# Varying a minibinder against Neisseria gonorrhoeae dihydrofolate reductase

The target is dihydrofolate reductase from Neisseria gonorrhoeae: MLKITIIAACAENLCIGAGNAMPWHIPEDFAFFKVYTLGKPVIMGRKTWESLPVKPLPGRRNIVISRQADYCAAGAETVASLEVALALCAGAEEAVIMGGAQIYGQAMPLATDLRITEVDLSVEGDAFFPEIDRTHWREAERTERRVSSKGVAYTFVHYLGK

The starting binder is: YLTARDRRNARNLKRLLEREAKALGVPKDDWTYEAVIEALEEAKKYLKAGDKEKAEEWFKKAKKYARFYFGIDLEEINAEQ

Predicted complex (target, then binder):
Amino acid sequence: MLKITIIAACAENLCIGAGNAMPWHIPEDFAFFKVYTLGKPVIMGRKTWESLPVKPLPGRRNIVISRQADYCAAGAETVASLEVALALCAGAEEAVIMGGAQIYGQAMPLATDLRITEVDLSVEGDAFFPEIDRTHWREAERTERRVSSKGVAYTFVHYLGK
Amino acid sequence: YLTARDRRNARNLKRLLEREAKALGVPKDDWTYEAVIEALEEAKKYLKAGDKEKAEEWFKKAKKYARFYFGIDLEEINAEQ
């Protein structure tokens, strides 16, 4: 059975972004993301793909969801929907969904795992992670509270679908 | 023009990168580290050739990669001695 993992960092108010930048930097979170996703297919929306400074992400299959039929993501596979993206992953042990907000919303009913970095900030923004319904999600593991080298407090949390 | 400030900023960014990568346990052959270094080397190449516009483009890339992967921002680069 395919493990479907959502990976995200979100503020206390579930904010995952503002139009142009996050007001935090947690290099330790990107380092975790890089190790966790290595060798696994990663699924993302068009806007998330376009935000990557280096693309595709090396050492992993990149799958980009775009409703634009002729969208070209050099080095990635472009598909029209999350359903098709997951079908491409049928032979894998795990697929990782890395955003953005619309893709997270679509993925929440399908996901088996959430890997959430809970950032101890409240920020104004325009993109939000879906509410985590605790009747359907149990907290399997939570790290101690950490402080990034840039002074931002965060905690890694693993949720399992019930 | 290759100015003393441009050369100092490139050295500052490289010094900050080495420090932050070490703190994160990111080796020098990691693709994120290499992306910053390659962009800096391209910027240096164009500075030596007198192509300031291309040199600035590559230095902007180096700064973008350093910020995204290592959390190094412009204020840190400008303040570093």

All structures and effects on binding here come from computed models of the complex, not from measurements.

## T32E and R67E

What happens if the binder takes two acidic changes, T32E in helix 2 and R67E in helix 3? Predicted binding is much weaker, so the start remains the running best. T32 originally hydrogen-bonds to target K34, and R67 to target H25. The variant cannot be placed reliably, and neither change can be blamed alone.

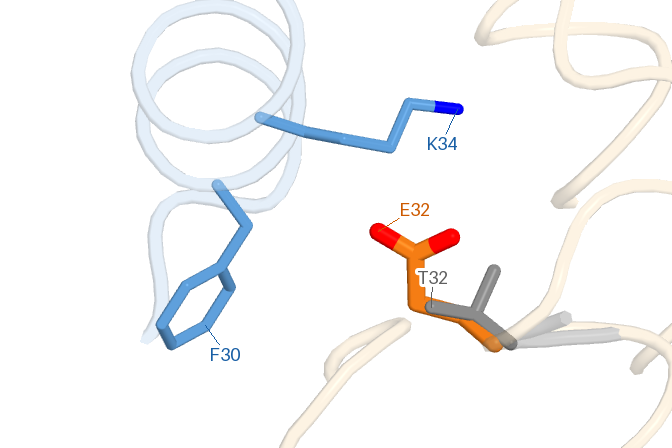
T32E beside target F30 and K34, with the old side chain gray, the new one orange and target residues blue. Dashes in these pictures mark polar contacts in a single prediction; a bond that most other predictions lack is treated as absent in the text.

## E20Q and D73T

How does removing two negative charges, through E20Q in helix 1 and D73T in a loop, affect the binder? It is expected to be a much stronger binder and becomes the running best. Where E20 only grazes target S149, Q20 hydrogen-bonds to it, while T73 gains a faint contact with target H25. The new bond may help, but the changes are not tested separately.

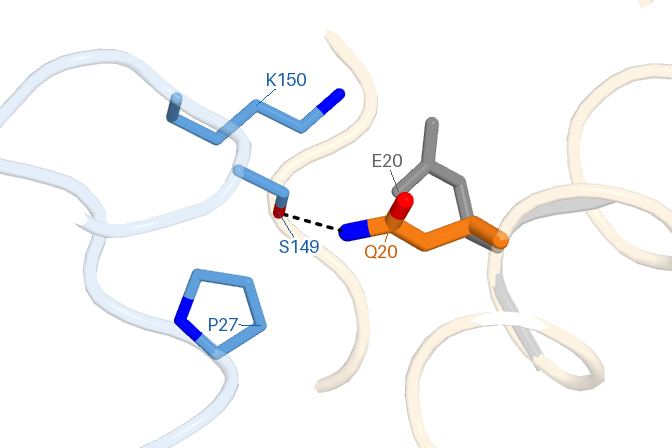
E20Q with target P27, S149 and K150.

## A35M and E76F

Do larger nonpolar side chains help, with A35M in helix 2 and E76F in helix 4? The calculation strongly disfavors the pair, which is dropped. In the running best, A35 brushes target V54 and E76 forms a salt bridge with target K150. Phenylalanine cannot keep that bridge and methionine may crowd V54, though there is no dependable model to check.

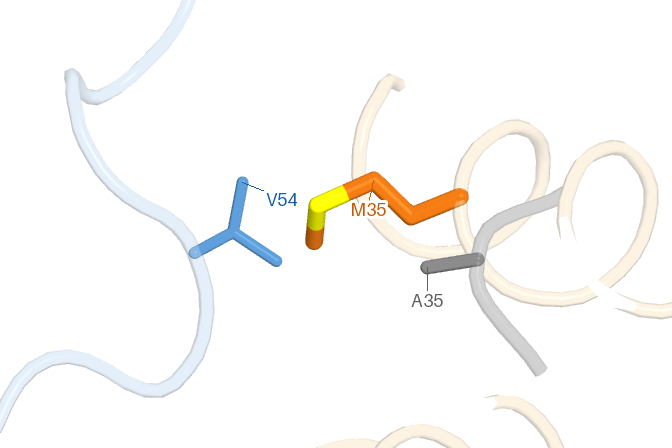
A35M near target V54.

## Q20L and I72Y

What about Q20L together with the loop change I72Y? These are predicted to weaken binding greatly and are set aside. Leucine cannot make the hydrogen bond from Q20 to target S149, and tyrosine adds bulk where I72 skims target K150. Either could matter, as the variant's placement is uncertain.

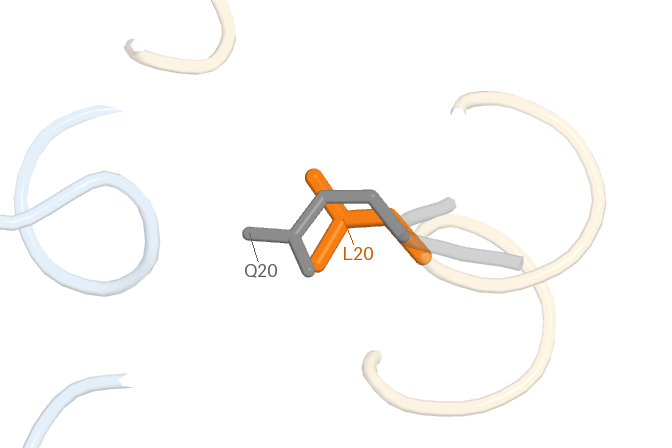
Q20L, with the old binder laid onto the new pose.

## Y69F

What does removing a hydroxyl from helix 3 with Y69F do? It is predicted to be slightly beneficial and joins the running best. The hydrogen bond to the backbone of target V54 disappears, but the ring still rests against target F30, P53 and V54. This nonpolar patch seems to need the ring more than the hydroxyl.

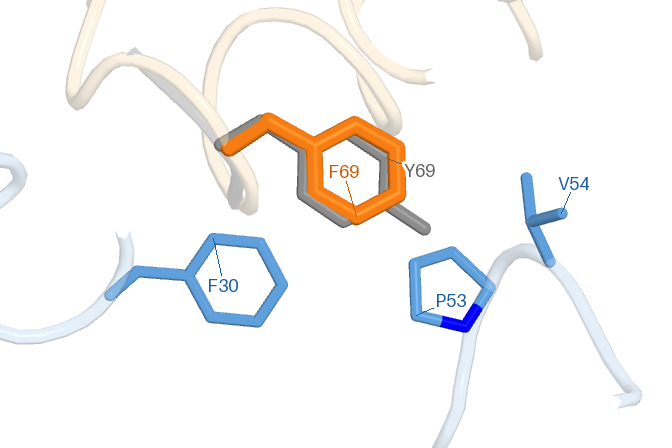
Y69F among target F30, P53 and V54.

## F68Y and F69L

How do the neighboring changes F68Y and F69L fare? Predicted binding is far weaker, and neither is kept. Y68 retains target F30 and P53 and adds L52, but L69 holds only F30. Binder K64 also loses target P53, and binder Y65 loses V54. Leucine may be too small to span the patch, although the added hydroxyl could contribute.

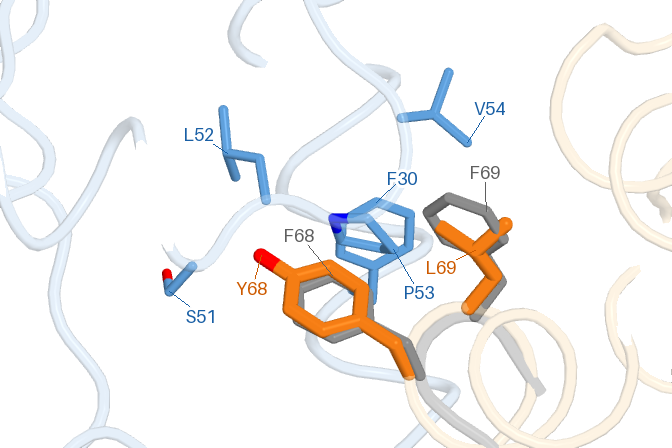
F68Y and F69L with target F30, S51, L52, P53 and V54.

## W31L

Can leucine replace tryptophan in helix 2, as W31L? The variant is expected to be a much weaker binder, so W31 stays. Its broad ring system lies against target F30, K34, V54, L57 and P58. Leucine yields no trustworthy complex, plausibly because it covers too little of that surface.

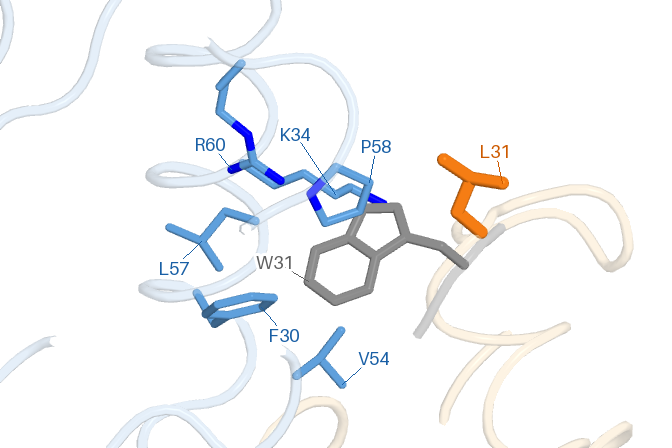
W31L with target F30, K34, V54, L57, P58 and R60.

## L24Y and F69M

What follows from pairing L24Y in helix 1 with F69M? The combination is predicted to be strongly deleterious and is discarded. In the running best, L24 sits against target P27 and E28, and F69 against F30, P53 and V54. With no reliable structure, the added bulk at 24 and the lost ring at 69 both remain suspects.

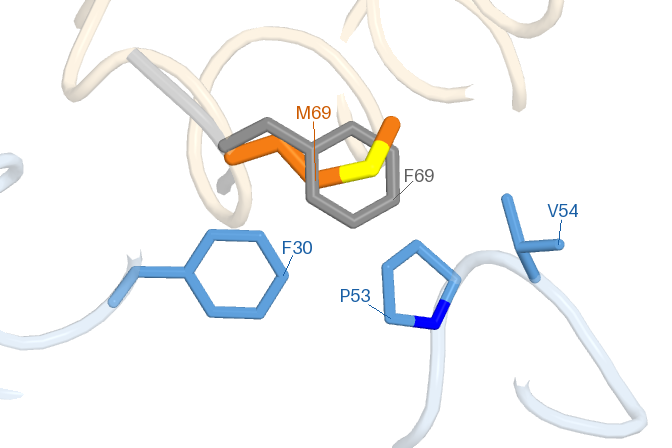
F69M with target F30, P53 and V54.

## L24F

Does a ring suit position 24 when L24F is made alone? It is strongly disfavored by the calculation, and L24 is retained. F24 still meets target P27 and E28 and also reaches S149, so lost contacts do not explain the result. The site may simply fit a smaller side chain better.

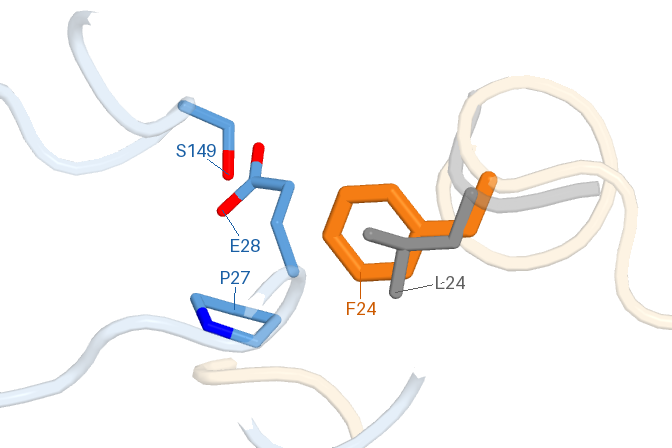
L24F with target P27, E28 and S149.

## W31Y

What if position 31 takes a different aromatic, through W31Y? The change is predicted to be neutral, and the running best keeps W31. Y31 maintains contact with target K34, V54 and P58 but gives up F30 and L57, while binder K64 loses target P53. Set beside W31L, this suggests that an aromatic face matters more than any one of those lost contacts.

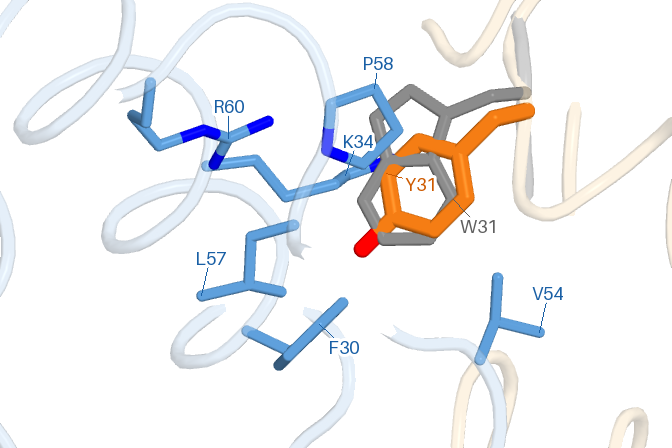
W31Y with target F30, K34, V54, L57, P58 and R60.

## E57K

Does reversing a charge in helix 3 with E57K matter? Predicted binding is about the same, and the change is not adopted. Neither side chain makes lasting contact with the target, which probably explains the indifference.

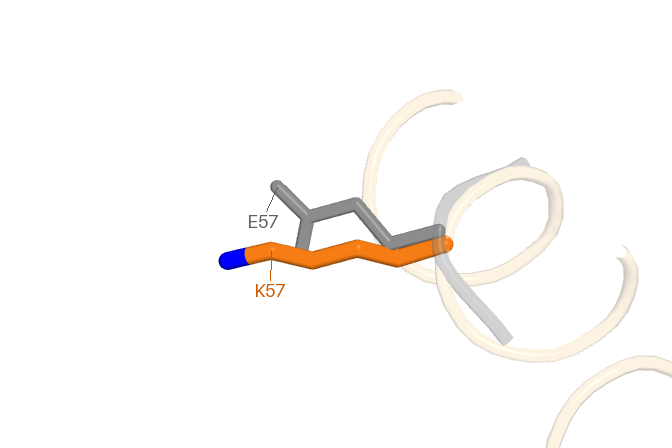
E57K on the binder.

## Y65R

How does the binder respond to Y65R in helix 3? The change is predicted to strengthen binding and enters the running best. Like tyrosine, arginine lies along target P53 and V54, but it also donates a hydrogen bond to the P53 backbone, a possible source of the gain. Binder T32 meanwhile loses its hold on target K34, so that contact appears dispensable.

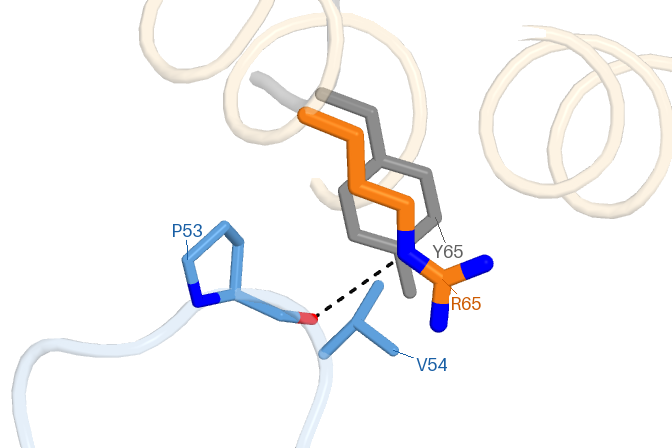
Y65R with target P53 and V54.

## F69Y and G71W

What comes of restoring tyrosine with F69Y while making the loop change G71W? This variant is expected to be a far weaker binder and is left behind. Its position on the target is unresolved. In the running best, the backbone of G71 hydrogen-bonds to target K150. Since tyrosine at 69 costs little in the earlier comparison, tryptophan is the likelier cause, perhaps by distorting a turn that relies on glycine's flexibility.

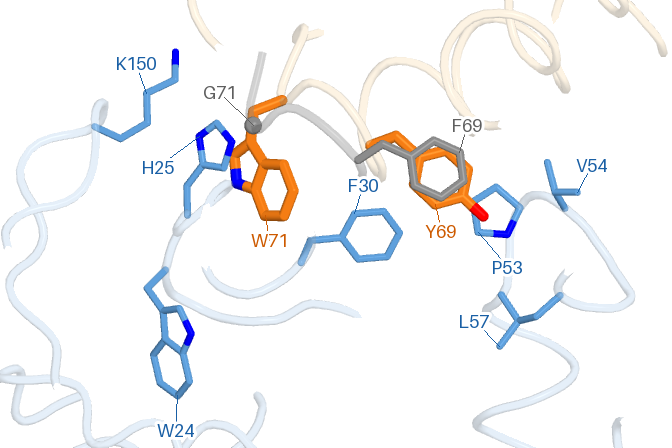
F69Y and G71W with target W24, H25, F30, P53, V54, L57 and K150.

## A23E

What does an acid in helix 1 bring, with A23E? The calculation shows no real preference, so the running best stands. A23 has no consistent target partner, and E23 comes just within reach of target S149, apparently too lightly to matter.

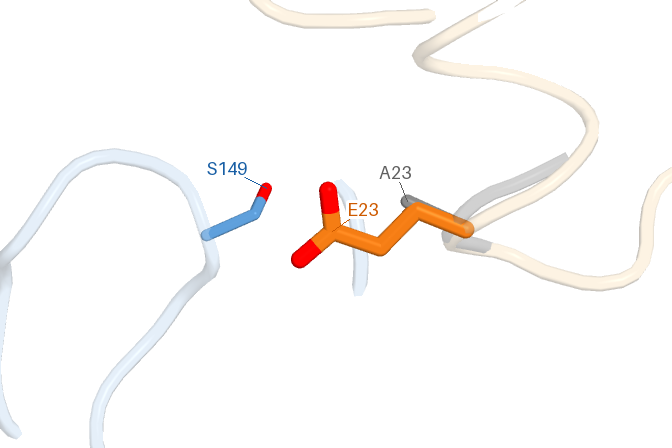
A23E near target S149.

## N78E

And what of an acid in helix 4, with N78E? It is predicted to be neutral and is not carried forward. Neither asparagine nor glutamate engages the target steadily from here.

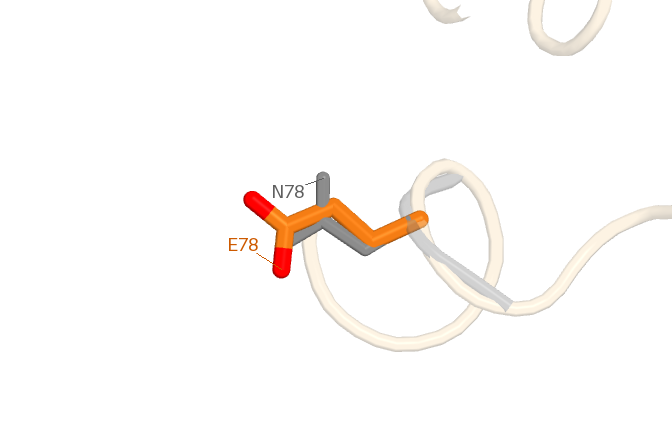
N78E on the binder.

## A23E and L47D

What happens when A23E is combined with L47D in helix 2? Predicted binding is slightly stronger, and both changes enter the running best. E23 again only brushes target S149, while neither L47 nor D47 has a stable target contact. Because A23E alone is neutral, the difference points to L47D or the pairing, but the contacts do not explain it.

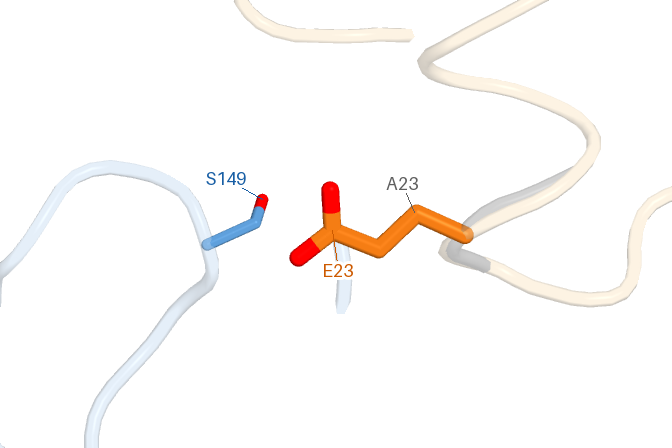
A23E with target S149.

## The design with E20Q, A23E, L47D, Y65R, Y69F and D73T

The overall best has a confidently modelled interface and is expected to be a much stronger binder than the start: YLTARDRRNARNLKRLLERQAKELGVPKDDWTYEAVIEALEEAKKYDKAGDKEKAEEWFKKAKKRARFFFGITLEEINAEQ

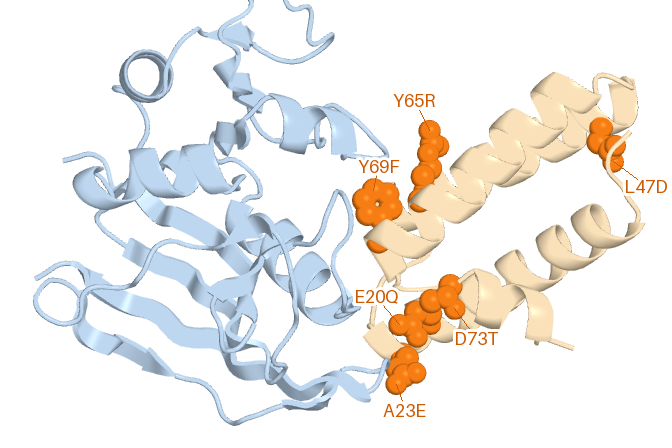
The whole final complex, with the target pale blue, the binder pale orange and side chains that differ from the start as orange spheres.

The predictions favor an aromatic core, with binder W31, F68 and F69 covering the nonpolar target surface of F30, L52, P53, V54, L57 and P58. Tyrosine is tolerated at 31, and phenylalanine has a slight edge over tyrosine at 69. Arginine is preferred to tyrosine at 65, although the final model shows it only against target V54, without the P53 hydrogen bond. At 24, leucine suits target P27 and E28.

Around this core, the favored design pairs binder Q20 with target S149 and binder R67 with target H25 through hydrogen bonds. Binder D30 and E76 form salt bridges with target K34 and K150 respectively, the binder's G71 backbone also bonds to K150, and binder K64 leans on target P53.

The predictions argue most directly against leucine at 31 and phenylalanine at 24. Nonaromatic residues at 69, bulk at 71 and changes that give up the polar contacts of 20, 67 or 76 also look risky, though that evidence comes only from paired changes.